# Reshaping a minibinder against a BspA family surface protein

The target was a BspA family leucine-rich repeat surface protein from Mycoplasma yeatsii, or possibly one domain of it.

Target sequence: MGDKFDTSQVTTIERMFRGAESFNQNINTQEKQKADGSKYTAWDVSKVRDVSAMFQNARAFNQDISKWNVTINDTELFKNFNSGANAEFKDQKLPEKIRNSLRTNS

The site consisted mostly of loops between target residues G2 and N26, along with the loop residue W43 and the strand residues K32 and Y40. The starting design was a 93-residue minibinder that faced this surface with its second and third helices.

Starting sequence: DDEEDLEEFEEDLEEEVKDIEENLDGENLETLLNRFLTKFLRFIRRYNRFQDSPDSGNPDLRERFDKQYEKYAEQFQKLLQLIEELEEEEESQ

Predicted complex (target, then binder):
């Protein structure tokens, strides 16, 4: 998955899967090893600055992404992260910071 | 210009699909995934700007942007599936 999924456009994943009716792939953070023996972290989101509405109304998505290291502190940048998404995509499947934010706002 | 940007995104996606088909052997899949994701995220940013603009009231433009999003999302899902299948084959070897 390339080195860490770390792009210079850290603000560009907000709404990325908003309203996606069929997307359901494992995108959890994983440590992986390349064929030459070097290691990398797939789906490293630690530099992403905005995940608002990322899975809003994503009715098919039901993968565990609890290993996502979300470093965002502004709760407006989590807003509607999984509103209207698959009913099973909640709680322990969410990154801890987002799960904690939703608990205090629900 | 919405129409020019849509044409560019359509061409970009066609190029990425072709490059992926030509490199199915898995030798550069991480590079292909990162490049595809960069273009997809660039489209997502433009699509978000369209949705937040008055132009989003034009139903023809809205349908074209929605359709282009569906194409990118489908191709991204196929690419992730392909990578997972190839990784499973390598591990079982």
């Amino acid at each position: 998955m390339g080195d860490k999924f770390d792009t210079s456009q850290v603000t560009t994943i907000e709404r990325m899967f908003r309203g996606a009716e069929s997307f359901n792939q494992n995108i959890n953070t994983q440590e992986k090893q390349k064929a030459d023996g070097s290691k990398y972290t797939a789906w490293d989101v630690s530099k992403v600055r905005d995940v608002s509405a990322m899975f809003q109304n994503a009715r098919a998505f039901n993968q565990d992404i609890s290993k996502w290291n979300v470093t965002i502190n502004d709760t407006e940048l989590f807003k509607n992260f999984n509103s209207g998404a698959n009913a099973e995509f909640k709680d322990q499947k969410l990154p801890e910071k987002i799960r904690n934010s939703l608990r205090t706002n629900s | 210009d919405d129409e020019e940007d849509l044409e560019e995104f359509e061409e970009d996606l066609e190029e990425e699909v072709k490059d992926i088909e030509e490199n199915l052997d898995g030798e550069n899949l991480e590079t292909l995934l990162n490049r595809f994701l960069t273009k997809f995220l660039r489209f997502i940013r433009r699509y978000n700007r369209f949705q937040d603009s008055p132009d989003s009231g034009n139903p023809d433009l809205r349908e074209r942007f929605d359709k282009q999003y569906e194409k990118y999302a489908e191709q991204f899902q196929k690419l992730l599936q392909l990578i997972e299948e190839l990784e499973e084959e390598e591990e079982s070897q």

Every structure and effect described here was computed, and none was measured. Each variant was built from the best design so far, called the parent, and compared with it. Mutations always refer to the binder.

## L37→F

L37, on helix 2, rested against the target's F5. Phenylalanine here was computed to be strongly favorable, and the variant became the parent. F37 kept that contact and also reached the target's T7, M16 and W43, while the binder's N34 settled against F5. The larger ring probably filled hydrophobic space that leucine had left open.

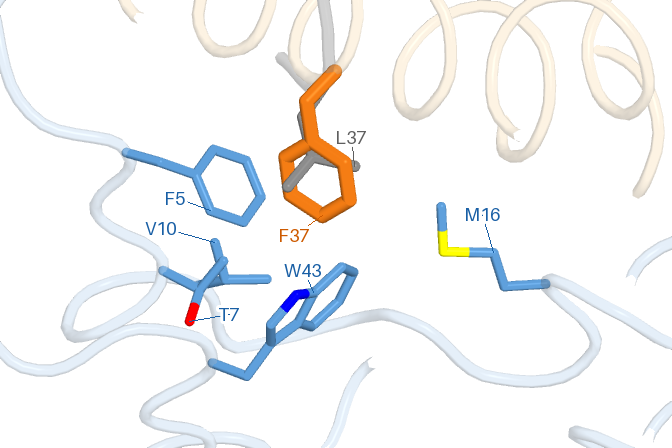
L37→F beside target F5, T7, M16 and W43, with the old side chain in gray, the new one in orange and target residues in blue. Here and below, any dashes link polar atoms that lie close in one sampled model; some don't hold up in repeat predictions, and the text doesn't count them.

## N48→H

Farther along helix 2, N48 hydrogen-bonded to the backbone of target E14 and lay against R15. The swap to histidine was computed to be unfavorable, so N48 stayed. H48 touched both target residues but lacked the hydrogen bond, suggesting that the small amide was better placed to pair with the loop backbone.

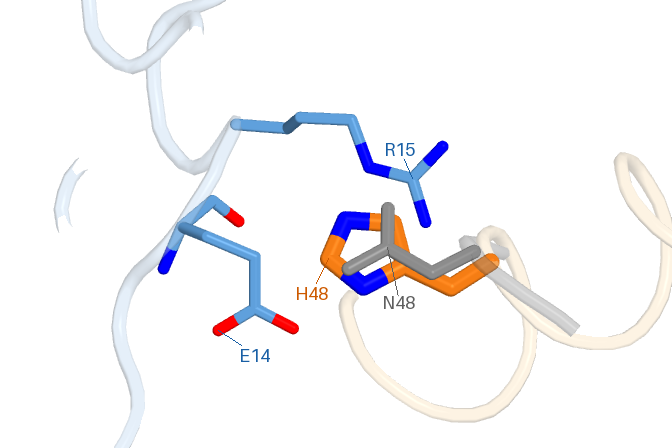
N48→H with target E14 and R15.

## F40→L

The binder's F40, also on helix 2, leaned on target M16. Leucine was computed to be strongly unfavorable and was dropped. L40 still touched M16, though the binder's E30 lost a hydrogen bond to target Y40. The contacts hardly explain so large an effect, but the ring's bulk may have helped seat the helix.

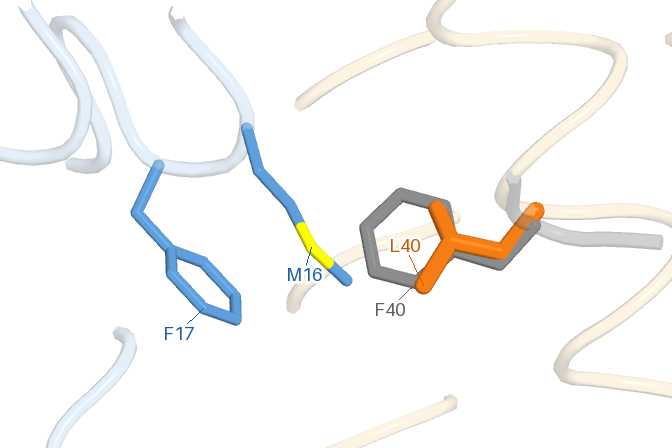
F40→L near target M16 and F17.

## F37→Y

F37 sat among the target's F5, T7, M16 and W43. Adding a hydroxyl was computed to be unfavorable, and the parent kept phenylalanine. Y37 held on to F5 and M16 and picked up V10, but lost T7 and W43. A polar tip was probably hard to accommodate in this largely nonpolar spot.

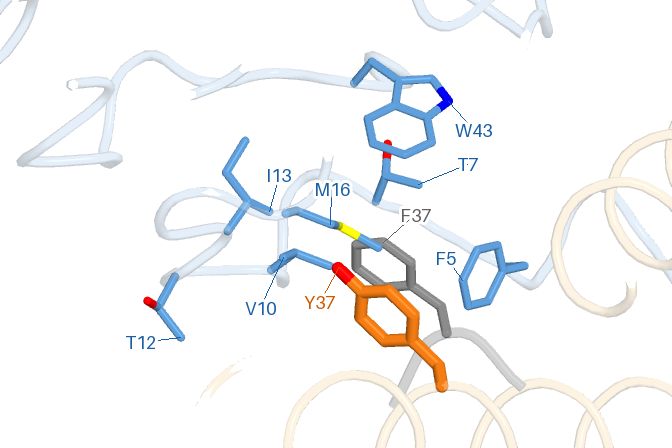
Tyrosine in place of F37, among target F5, T7, V10, M16 and W43.

## N34→F

On helix 2, N34 touched target F5 and hydrogen-bonded to the backbone of K4 and D6. Its replacement by phenylalanine was computed to be favorable and was carried forward. F34 gave up those bonds and lay against F5 and D6. Elsewhere, binder L41 traded target V10 for I13, and binder Q51 gained a hydrogen bond to target R18. Aromatic packing apparently outweighed the lost polar contacts.

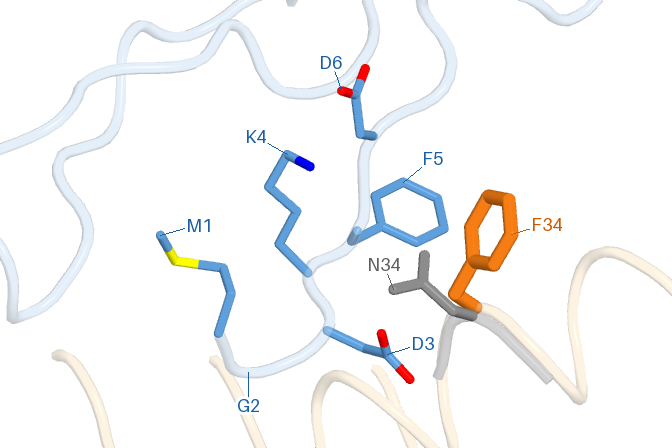
N34→F alongside target K4, F5 and D6.

## A73→F

A73, on helix 3, only grazed the target's F23. Phenylalanine was computed to be strongly unfavorable here and was discarded. No reliable binding pose emerged, plausibly because the ring was too large for the gap between helix and target.

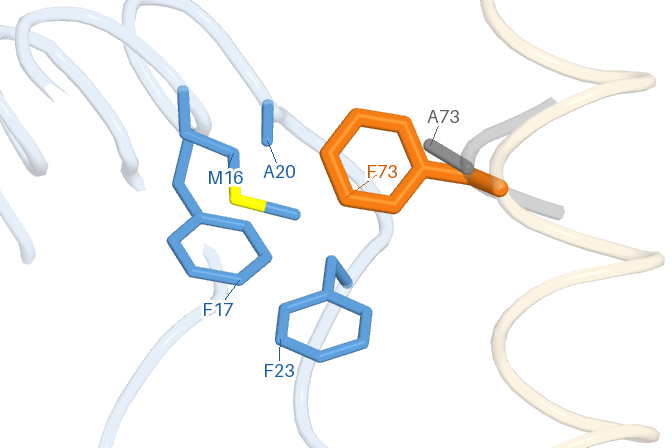
A73→F near target M16, F17, A20 and F23.

## L41→A

L41 reached from helix 2 to the target's I13 and M16. Trimming it to alanine was computed to be strongly unfavorable, so leucine remained. The complex could no longer be modelled with confidence. A lone methyl group probably left a hole in the hydrophobic center of the interface.

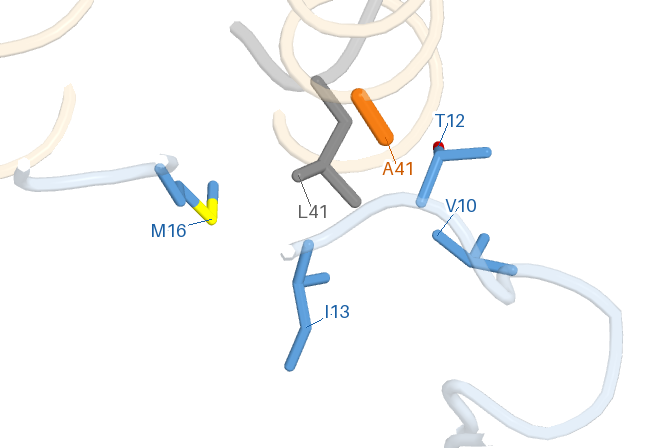
L41→A with target V10, T12, I13 and M16.

## F34→I

The ring of F34 covered target F5 and D6. With isoleucine, the change was computed to be strongly unfavorable and was set aside. I34 touched only target K4, and the binder also lost L41's contact with I13 and Q77's hydrogen bond to Q25. Hydrophobicity alone seemed insufficient here: a flat ring probably fitted against F5 in a way that a branched chain could not.

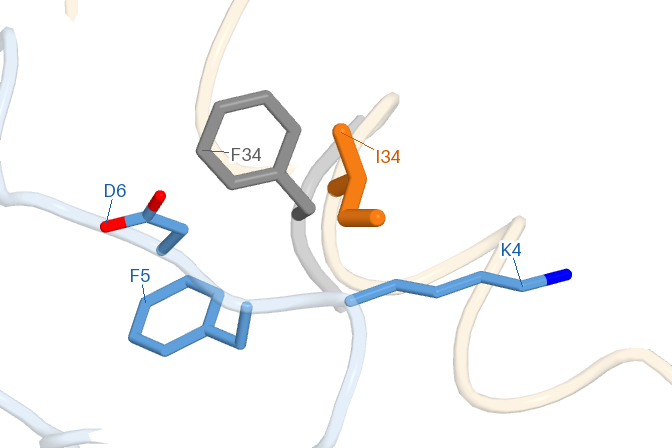
F34→I next to target K4, F5 and D6.

## E70→P

E70, on helix 3, brushed the target loop from G19 to S22. Proline was computed to be strongly unfavorable, leaving the parent unchanged. P70 made no lasting target contact, and binder L41 lost target I13, although binder Y69 gained F17. Proline cannot donate a backbone hydrogen bond, so it may have distorted the helix.

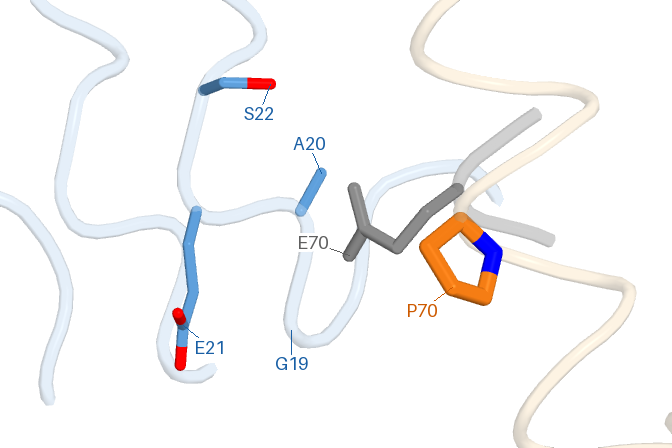
E70→P by target G19, A20, E21 and S22.

## F76→W

F76 pointed from helix 3 into an aromatic cluster formed by target F17, F23 and W43. Enlarging it to tryptophan was computed to be strongly unfavorable, and F76 was retained. The variant had no dependable pose, suggesting that the cluster had room for one ring but not a fused pair.

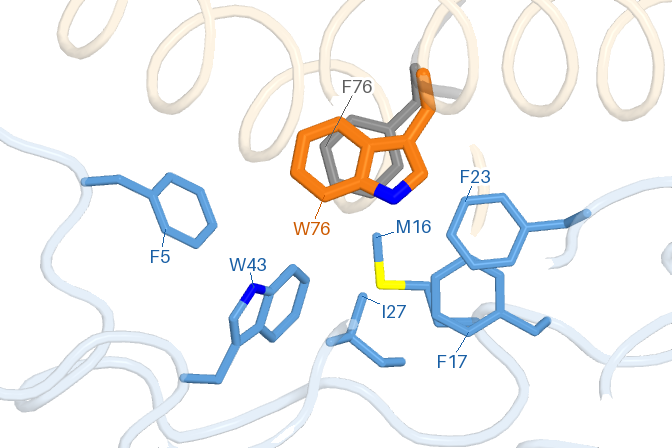
F76→W laid onto the parent's pose, with target F17, F23 and W43 among the surrounding residues.

## L41→M

L41 bridged target I13 and M16. Methionine was computed to be unfavorable, though less so than alanine, and was not kept. M41 preserved both contacts, and the variant even added some, including binder F37 against target V10. The contacts do not explain the result; leucine's less flexible, branched shape may simply have fitted better.

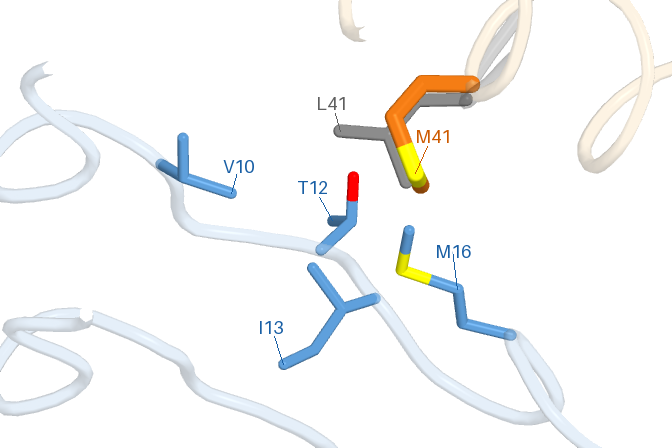
L41→M against target I13 and M16.

## F37→D/L41→V/E70→D/E84→D

On helix 2, F37 contacted target F5, T7, M16 and W43, and L41 contacted I13 and M16. On helix 3, E70 skimmed the target's G19 to S22 loop, and E84 skimmed Q25. Together, the four mutations were computed to be strongly unfavorable, and none was adopted. No trustworthy pose was found. Burying a charge at position 37 was a plausible cause, but its effect could not be separated from the others.

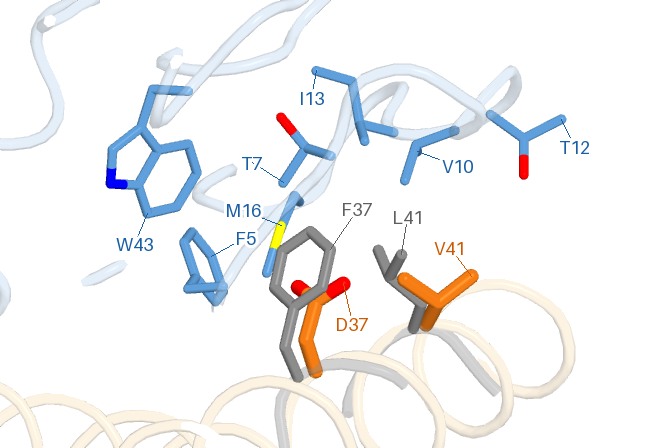
F37→D and L41→V laid onto the parent's pose, near target F5, T7, I13, M16 and W43.

## I44→V

I44, on helix 2, rested on target M16. Shortening it by one carbon was computed to be favorable, giving a new parent. V44 kept the M16 contact, while binder E30 gained a salt bridge to target K32 and binder F34 reached target T7. The smaller side chain may have let the helix settle more closely along the site.

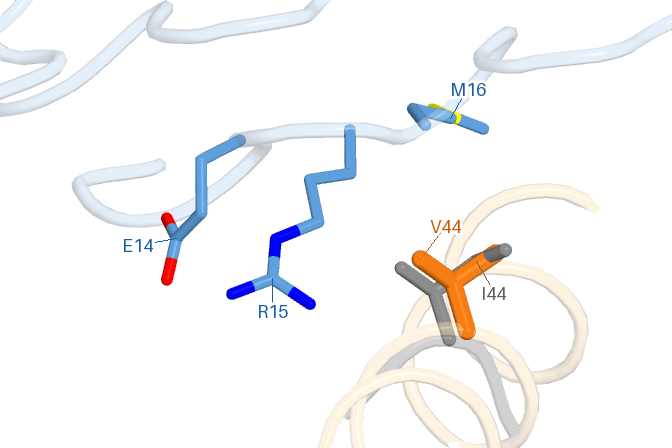
I44→V beside target E14, R15 and M16.

## E27→D/E30→Y/A73→V/L80→I

The binder's loop residue E27 had no persistent target contact. E30, on helix 2, touched target K4, formed a salt bridge with K32 and hydrogen-bonded to Y40. On helix 3, A73 was just within reach of target F23, and L80 lay on F23 and Q25. This combination was computed to be favorable, and all four mutations entered the parent.

D27 only grazed target D3. Y30 spread over D3, K4 and F5, with a backbone hydrogen bond to D3 and another hydrogen bond to K32. V73 nestled against target A20 and F23, while I80 kept leucine's partners. The backbones of binder L29 and T31 also bonded to D3, and binder F40 reached F17, although E87 lost its salt bridge to target K32. A better grip around D3 and modest filling at position 73 may both have helped, but no single mutation could be credited.

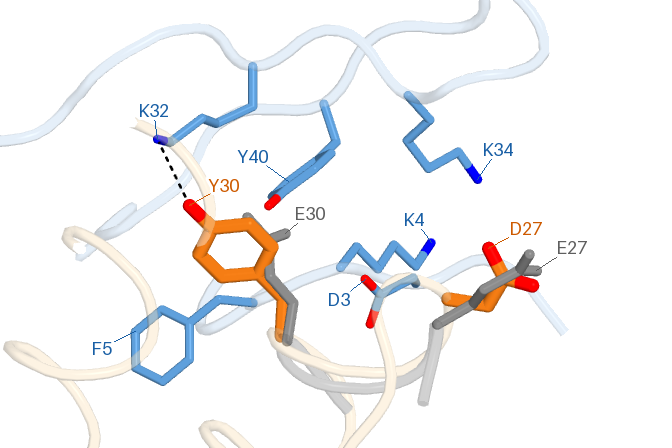
E30→Y and E27→D near target D3, K4, F5, K32 and Y40.

## F37→V/N48→Q/Q51→N/Q77→M

On helix 2, F37 occupied its site among target F5, T7, M16 and W43, N48 bonded to the E14 backbone and touched R15, and Q51 lightly met R15 and R18. Q77, on helix 3, lay against target F23 and Q25 and hydrogen-bonded to Q25 and the backbone of S22 and N24. The set was computed to be strongly unfavorable and was rejected. Its pose was too uncertain to interpret. Losing both the ring at 37 and the amide at 77 could account for this, though the individual costs remained unknown.

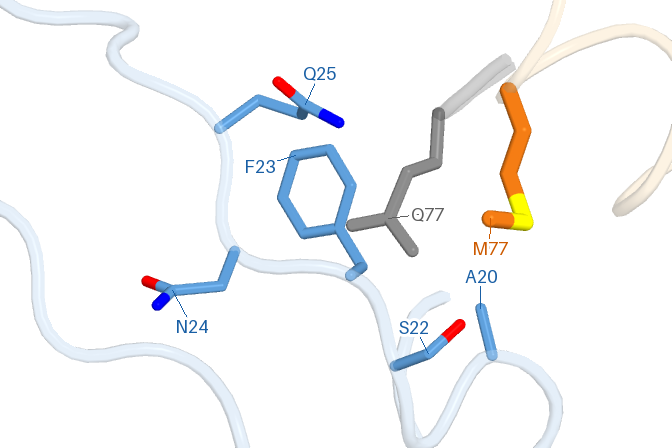
Q77→M with target S22, F23, N24 and Q25.

## R35→Q

R35, on helix 2, had no stable contact with the target. Glutamine was computed to be essentially neutral, and the parent stood. Q35 likewise stayed clear of the target, which probably explains the indifference, although binder Y30 picked up some packing against target K32.

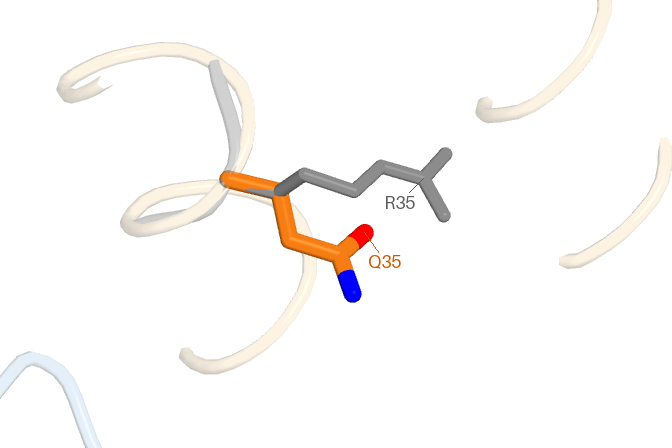
R35→Q, with no target residue close enough to be drawn.

## The final design

The best design carried E27→D/E30→Y/N34→F/L37→F/I44→V/A73→V/L80→I. Together these mutations were computed to be strongly favorable relative to the start, and the interface was predicted with confidence.

Final sequence: DDEEDLEEFEEDLEEEVKDIEENLDGDNLYTLLFRFFTKFLRFVRRYNRFQDSPDSGNPDLRERFDKQYEKYVEQFQKLIQLIEELEEEEESQ

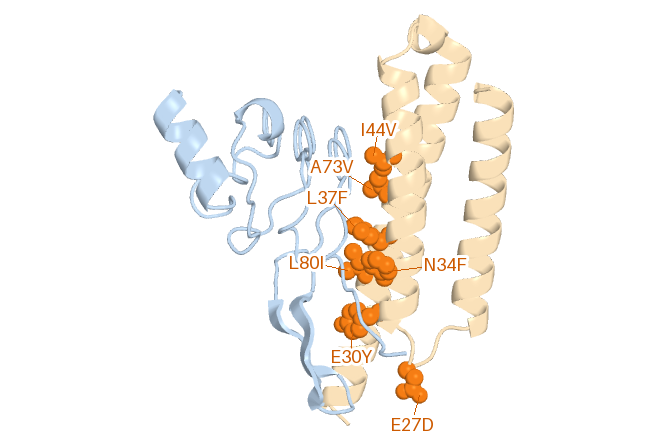
The final complex, with the target in pale blue, the binder in pale orange and side chains that differ from the start as orange spheres.

## What this target wants from a binder

The predictions favored a closely fitted hydrophobic center over the target's F5, M16, F17, F23 and W43. Phenylalanine was the preferred residue among those tried at binder positions 34, 37, 40 and 76. Around target M16, leucine suited position 41 and the smaller valine suited 44. Y30, V73 and I80 extended the packing, though they were favored only as part of a group.

Polar contacts framed this center in the model. Binder residues 29 to 31 held target D3 through backbone hydrogen bonds, the amide of N48 met the E14 backbone, and D52 formed a salt bridge with R15. On helix 3, Y69 bonded to the backbone of target M16 and R18, and Q77 to S22, N24 and Q25.

The predictions argued against aliphatic replacements for the binder's rings at 34, 37 and 40, a hydroxyl on ring 37, alanine or methionine at 41, histidine at 48 and proline at 70. They also warned against excess bulk on helix 3, where phenylalanine at 73 and tryptophan at 76 each appeared to be more than the site could hold.